# Exploring a minibinder's interface with FabZ

The target is 3-hydroxyacyl-[acyl-carrier-protein] dehydratase FabZ from Planctomycetota.

Target sequence: MRFWLLDSIESFTPDEELVAVKNVSYSEEYLQDHFPEFPVLPGVFMLEAATQAAAWLMRLTDDLADTVIVLREAKNIKYANFVQPGQKLRVTVRQLKKDERFATFKVEGLVDEAATLSGRIVLERYSLADTDPLQESTDQKVRGYLSKVARAIAKPEMLPANVRVV

Starting minibinder: GIEGLTMEELSKIIKELLEKGKEKRHSGEYDAIVDEAAPYMKVYAKRFPSFQSLSEEYLVELSRDLVRSMIELLANN

The predicted pose of the binder on its target:
């Protein structure tokens, strides 16, 4: 099963905003059994996509420094419309604040011009070496893996210089 | 148990409880319906990676909030 939901990063402004796209397919395991009778349950799917987008805003901003980025809070989550197979879900995440440990984002989902999701999330970020220096080699392996994912979904100009090399 | 249910089974049960919550939205039964749905929503949400990082206590509360938000979507559409 694929761990990553996002198909592409459409735009990126460091420490400010990222827009990502998920082309919703009839073959999506999460949606096929629920649609068309109960499209509201893809709401968790949309929140997952938004969380992954916010993590990518952080990763691209800091050149993959944080090897661990996890969801800690999701507040004021509102669903406004449905998403259907064949549609393009566009997720916009905007950084509201960031400190050494946490970052807060406003998240929005759109299909065409119609809102589907809104809310706020808090992500925690760190590297494994921050708490256990012996984990630096593990962090480097994680960065290697994240580099491959970044090359697959981001535009070349969005990538850190070390990721763009071959 | 609930954790053994398929995504199809979970979504069916959640759908029925959300519709019941919509019907009883302004009654004294509403809070009990939300509480009944929340364990199913929790297990459904945990099938997605980002939700697995939340504590069980937080995820229970988030699941109640998600149930309420989805009832509001159904009631307004």
């Amino acid at each position: 099963m694929r761990f990553w939901l996002l198909d592409s990063i459409e735009s990126f402004t460091p420490d400010e905003e990222l827009v990502a796209v998920k082309n919703v397919s009839y073959s999506e395991e999460y949606l096929q059994d629920h649609f068309p009778e109960f499209p509201v349950l893809p709401g968790v799917f949309m929140l997952e996509a938004a969380t992954q987008a916010a993590a990518w805003l952080m990763r691209l901003t800091d050149d993959l420094a944080d090897t661990v980025i996890v969801l800690r809070e999701a507040k004021n989550i509102k669903y406004a419309n449905f998403v259907q197979p064949g549609q393009k879900l566009r997720v916009t995440v905007r950084q509201l604040k960031k400190d050494e440990r946490f970052a807060t984002f406003k998240v929005e989902g759109l299909v065409d011009e119609a809102a589907t999701l809104s809310g706020r999330i808090v992500l925690e970020r760190y590297s494994l070496a921050d708490t256990d220096p012996l984990q630096e080699s593990t962090d480097q392996k994680v960065r290697g893996y994240l580099s491959k994912v970044a090359r697959a979904i981001a535009k070349p100009e969005m990538l850190p210089a070390n990721v763009r090399v071959v | 148990g609930i954790e053994g249910l398929t995504m199809e089974e979970l979504s069916k049960i959640i759908k029925e409880l959300l519709e019941k919550g919509k019907e009883k939205r302004h009654s004294g039964e509403y809070d009990a319906i939300v509480d009944e749905a929340a364990p199913y929503m929790k297990v459904y949400a945990k099938r997605f990676p980002s939700f697995q990082s939340l504590s069980e206590e937080y995820l229970v509360e988030l699941s109640r909030d998600l149930v309420r938000s989805m009832i509001e979507l159904l009631a307004n559409n």

Every structure and binding outcome here comes from computation rather than experiment.

## 1. What do binder mutations L18Y and F48D do?

Predicted affinity falls sharply from the starting design. Binder L18 originally touches target F38, while F48 nestles among target Y30, V44, F45 and E48. The candidate cannot be placed reliably, but aspartate probably suits that oily, partly acidic patch poorly.

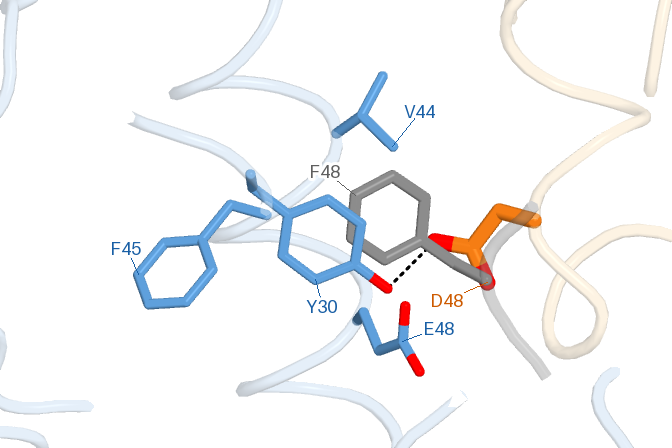
F48D beside target Y30, V44, F45 and E48, with the old side chain gray, the new orange and target residues blue. Throughout, dashed lines are the polar contacts of just the one model drawn; the text goes by what most predictions agree on, which may be fewer bonds.

## 2. How do Y44E and L74E fare?

They are predicted to weaken binding greatly. Binder position 44 trades target H34, L41 and V44 for a hydrogen bond to Y30, and position 74 moves from target V40 to F82. Both charges leave nonpolar surfaces, plausibly because burying them is costly.

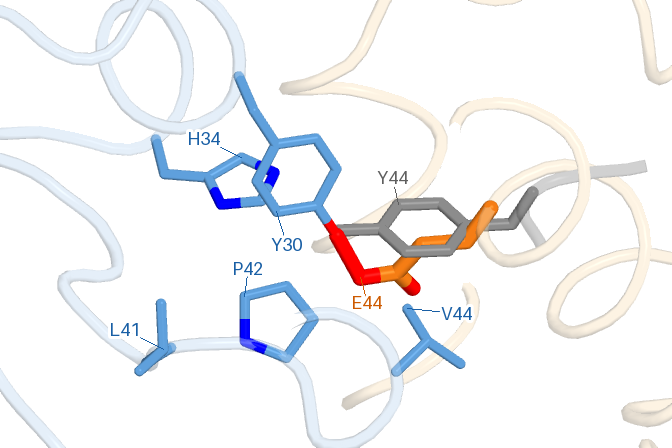
Y44E with target Y30, H34, L41 and V44.

## 3. What comes of E8K and D65E?

Predicted affinity increases, making this candidate the incumbent, the design that further mutations build on. Binder K8 still touches target D33, without the like-charge pairing. D65 has no lasting contact, whereas the longer E65 hydrogen-bonds to the target backbone at N76 and I77. Either change could be responsible.

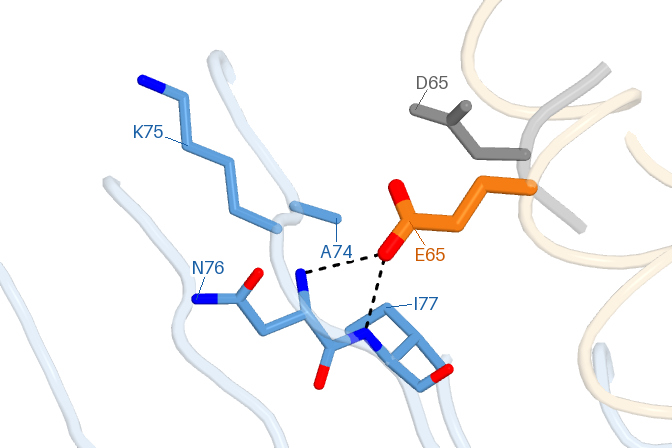
D65E alongside target A74, K75, N76 and I77.

## 4. What about S53P and S69I?

The candidate is expected to be a weaker binder than the incumbent. Proline loses serine's hydrogen bond to the backbone of target L71. Isoleucine touches target I77 and Y79 but lacks a hydroxyl for bonding to their backbone. Binder E65's hydrogen bonds disappear too.

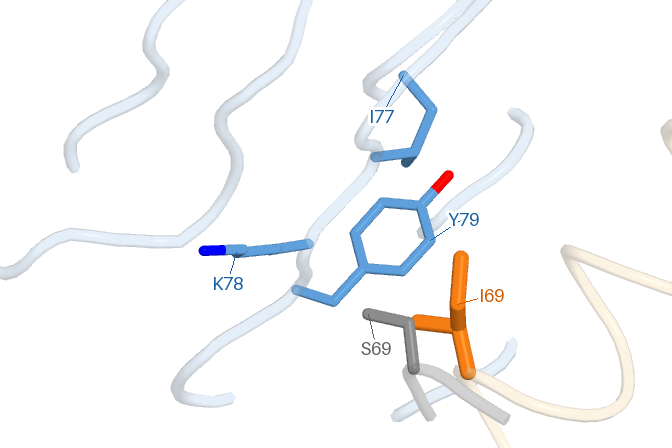
S69I next to target I77, K78 and Y79.

## 5. How do F51W, L54V and L73Y affect binding?

They are predicted to be strongly deleterious. Binder W51 retains target V44 and L47, V54 loses target R72 but bonds to L71's backbone, and Y73 exchanges target Y79, A80 and N81 for P39. Binder Y58 and E65 also lose hydrogen bonds, suggesting that the larger rings disturb the fit.

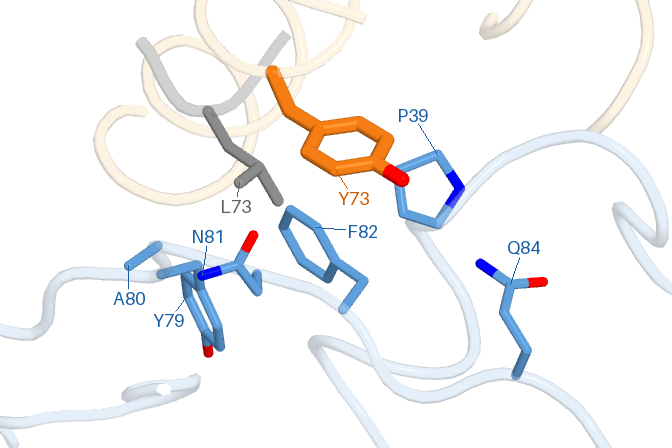
L73Y among target P39, Y79, A80, N81 and F82.

## 6. What happens with S50L and S69F?

Binding becomes far less likely, by the model. Binder position 50 forfeits its hydrogen bonds to target E48, and position 69 those to target I77 and Y79. Both make new nonpolar contacts, but the binder shifts and its first helix loses contacts with target D33, H34 and F38.

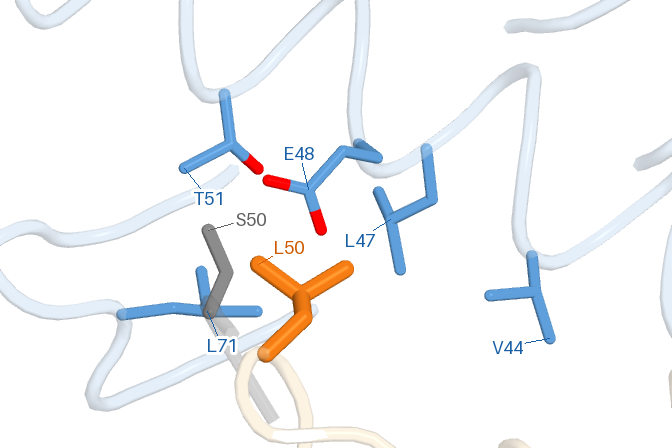
S50L with target L47, E48, T51 and L71.

## 7. Where do K8L, P49Y and L62I lead?

Predicted affinity drops steeply. Binder L8 leaves target D33 for H34, and Y49 abandons target F3, only grazing M1 and E48. I62 keeps target A74, yet binder L66 and S69 both lose target I77, hinting at a loosened fourth helix.

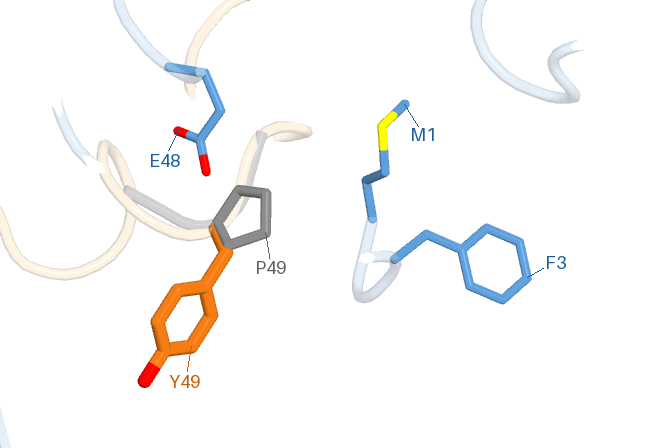
P49Y near target M1, F3 and E48.

## 8. What follows from F51Y, E65G and L73R?

A much weaker binder is expected. Binder Y51 adds hydrogen bonds to target V44 and Y79, but G65 loses those to target N76 and I77. R73 swaps target Y79, A80 and N81 for V40. The new bonds apparently cannot offset the losses along the fourth helix.

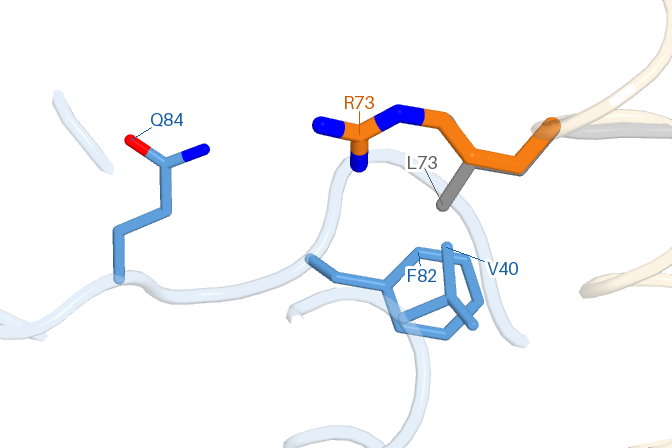
L73R with target V40, F82 and Q84, the old binder overlaid on the new pose.

## 9. How does the binder respond to K8F and L62W?

The pair is predicted to weaken binding markedly. Binder F8 stays against target D33 but offers no complementary charge. W62 reaches target L47 as well as A74, while binder E65 and L66 lose their hold on target I77. Tryptophan's bulk may push these neighbours away.

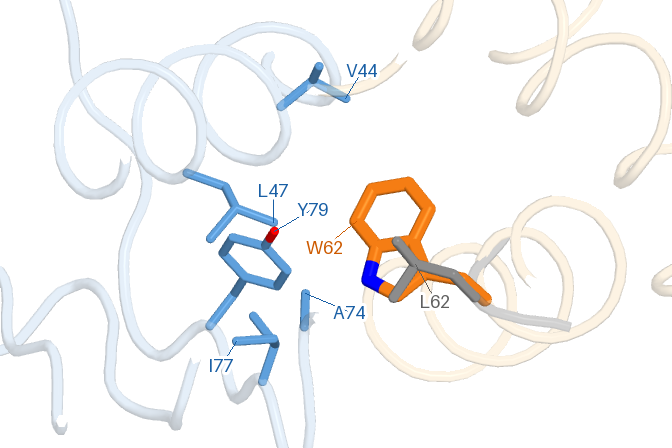
L62W amid target L47, A74 and I77.

## 10. What is the effect of S50K, L62Y and S69W?

By the model, this candidate is much less likely to bind. The incumbent's serines hydrogen-bond to target E48, I77 and Y79, and its L62 rests on target A74. No dependable arrangement emerges, so crowding by the larger side chains is only a guess.

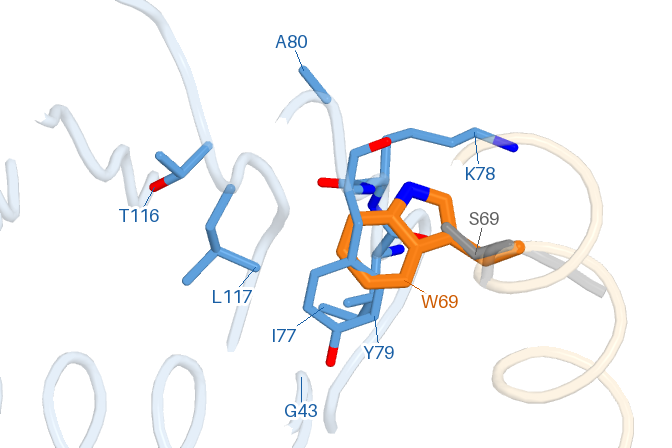
S69W overlaid on the earlier design's pose, near target I77, K78 and Y79.

## 11. What do P49V, S50G and F51Y change?

Predicted affinity decreases greatly. Binder V49 loses target F3. G50 keeps its backbone bond to target E48 but sacrifices the side-chain bond and contact with target T51 and L71. Y51 bonds to target V44's backbone, seemingly too little compensation.

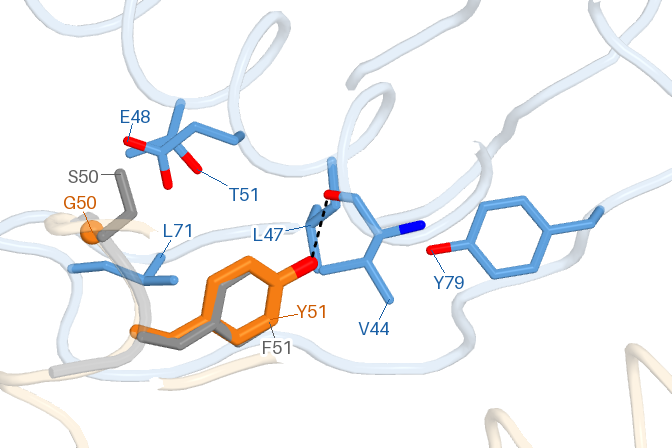
F51Y and S50G with target V44, L47, E48, T51 and L71.

## 12. How do R47Q and L66R compare with the incumbent?

They are predicted to be highly deleterious. Binder R47 only brushes target F3 and Y30, whereas L66 lies against target I77 and Y79. Burying a charge at position 66 is the likelier problem, although the candidate's placement is too uncertain to tell.

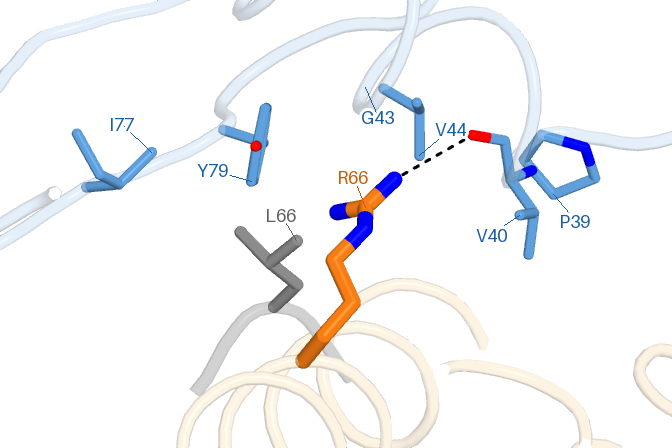
L66R facing target V40, V44, I77 and Y79.

## 13. What results from S11A, K15E and Y44L?

They are predicted to strengthen binding, and join K8 and E65 in the new incumbent. Binder position 11 moves from target H34 to L41, and E15 adds target P39 and V40 to F38. L44 gives up tyrosine's hydrogen bond to target H34 and covers V40, L41 and V44.

Binder M7, I14 and L18 also gain contacts on this patch. Better burial of its nonpolar surface may explain the improvement, though no mutation is tested alone.

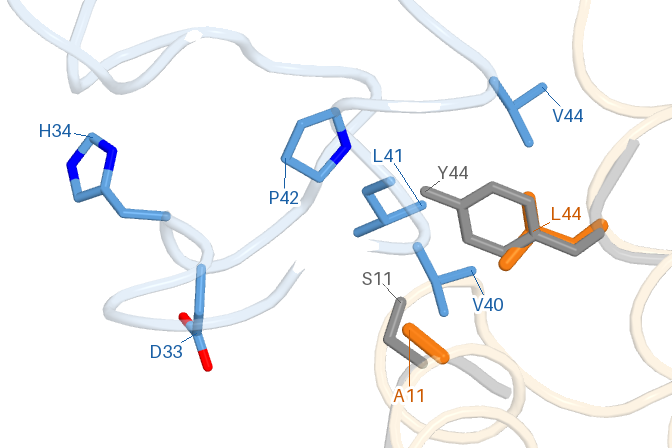
Y44L and S11A around target H34, V40, L41 and V44.

## 14. What if A11Y, A45E and E65R are combined?

Expected affinity plunges. In the incumbent, A11 meets target L41, A45 skims target V44, and E65 bonds to target N76 and I77. Added bulk or altered charge could interfere, but there is no trustworthy complex to show how.

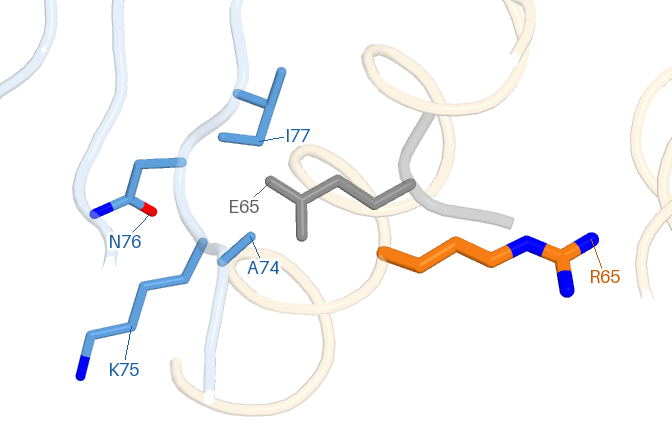
E65R superimposed on the earlier design's pose, beside target K75, N76 and I77.

## 15. How do S63A and L73A turn out?

They are predicted to be roughly neutral, so the incumbent stays. Binder position 63 has no persistent target contact either way. A73 loses target A80 and N81 but keeps Y79 and F82, and binder M70 picks up target F82, perhaps compensating.

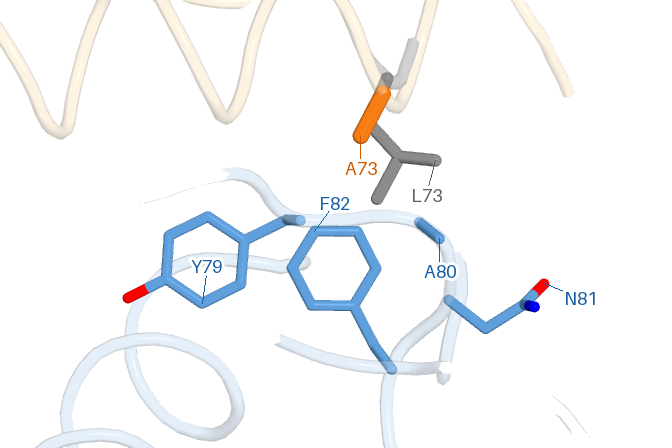
L73A against target Y79, A80, N81 and F82.

## 16. What do A11L, E65F and L74G bring?

The model makes binding far less likely. Binder L11 leaves target L41 and scarcely reaches Y30, suggesting that leucine is too large here. F65 touches target I77 without glutamate's hydrogen bonds, and G74 loses target P39.

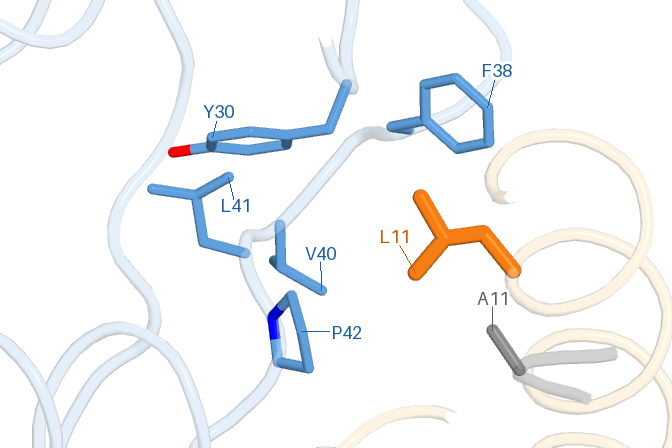
A11L near target Y30, V40 and L41.

## 17. How do K8G, F51L and L54R perform?

This candidate is expected to bind much more weakly. Binder G8 all but releases target D33, and L51 leaves target V44 and L47 for L71. R54 bonds to target R72's backbone but brings positive charges together, a probable penalty.

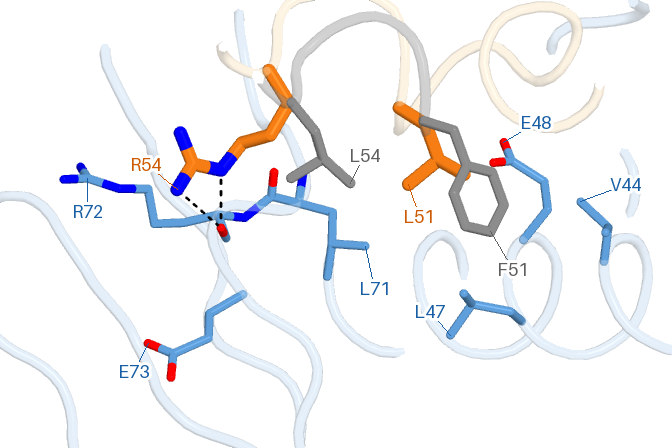
L54R and F51L with target V44, L47, L71 and R72.

## Which design comes out ahead?

The best design carries E8K, S11A, K15E, Y44L and D65E. It is predicted to bind far better than the start, with a confidently modelled interface.

Final sequence: GIEGLTMKELAKIIEELLEKGKEKRHSGEYDAIVDEAAPYMKVLAKRFPSFQSLSEEYLVELSRELVRSMIELLANN

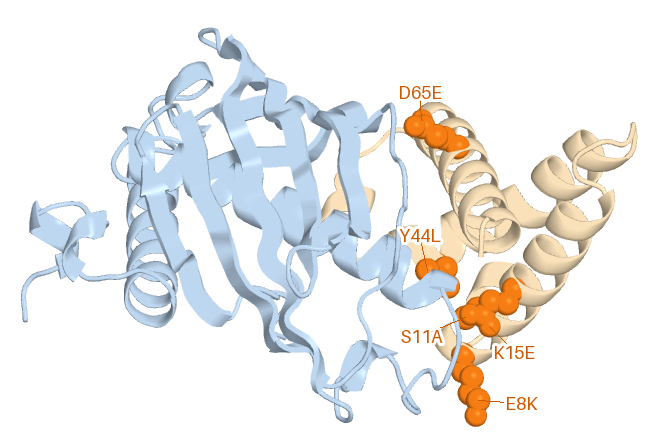
The whole final complex, with the target pale blue, the binder pale orange and side chains that differ from the start as orange spheres.

## What does this target want from a binder?

Because mutations always come in groups, individual preferences are inferences. The predictions favor nonpolar cover for target V40, L41, V44 and L47: on the binder, a small alanine at 11, leucine at 44 and phenylalanines at 48 and 51. Binder leucines 54, 62 and 66 extend that cover along target L71 to Y79.

They also favor well-placed hydrogen bonds: binder S50 to target E48, and binder S53, Y58, E65 and S69 to the target backbone. At the edge, binder K8 appears to suit target D33, E15 fits beside target F38, and position 73 tolerates alanine.

The predictions disfavor combinations that put charges at binder positions 44, 48, 54 or 66, enlarge 11, 51 or 62, or replace S50, E65 or S69. New contacts generally seem a poor trade for losing hydrogen bonds to the target backbone.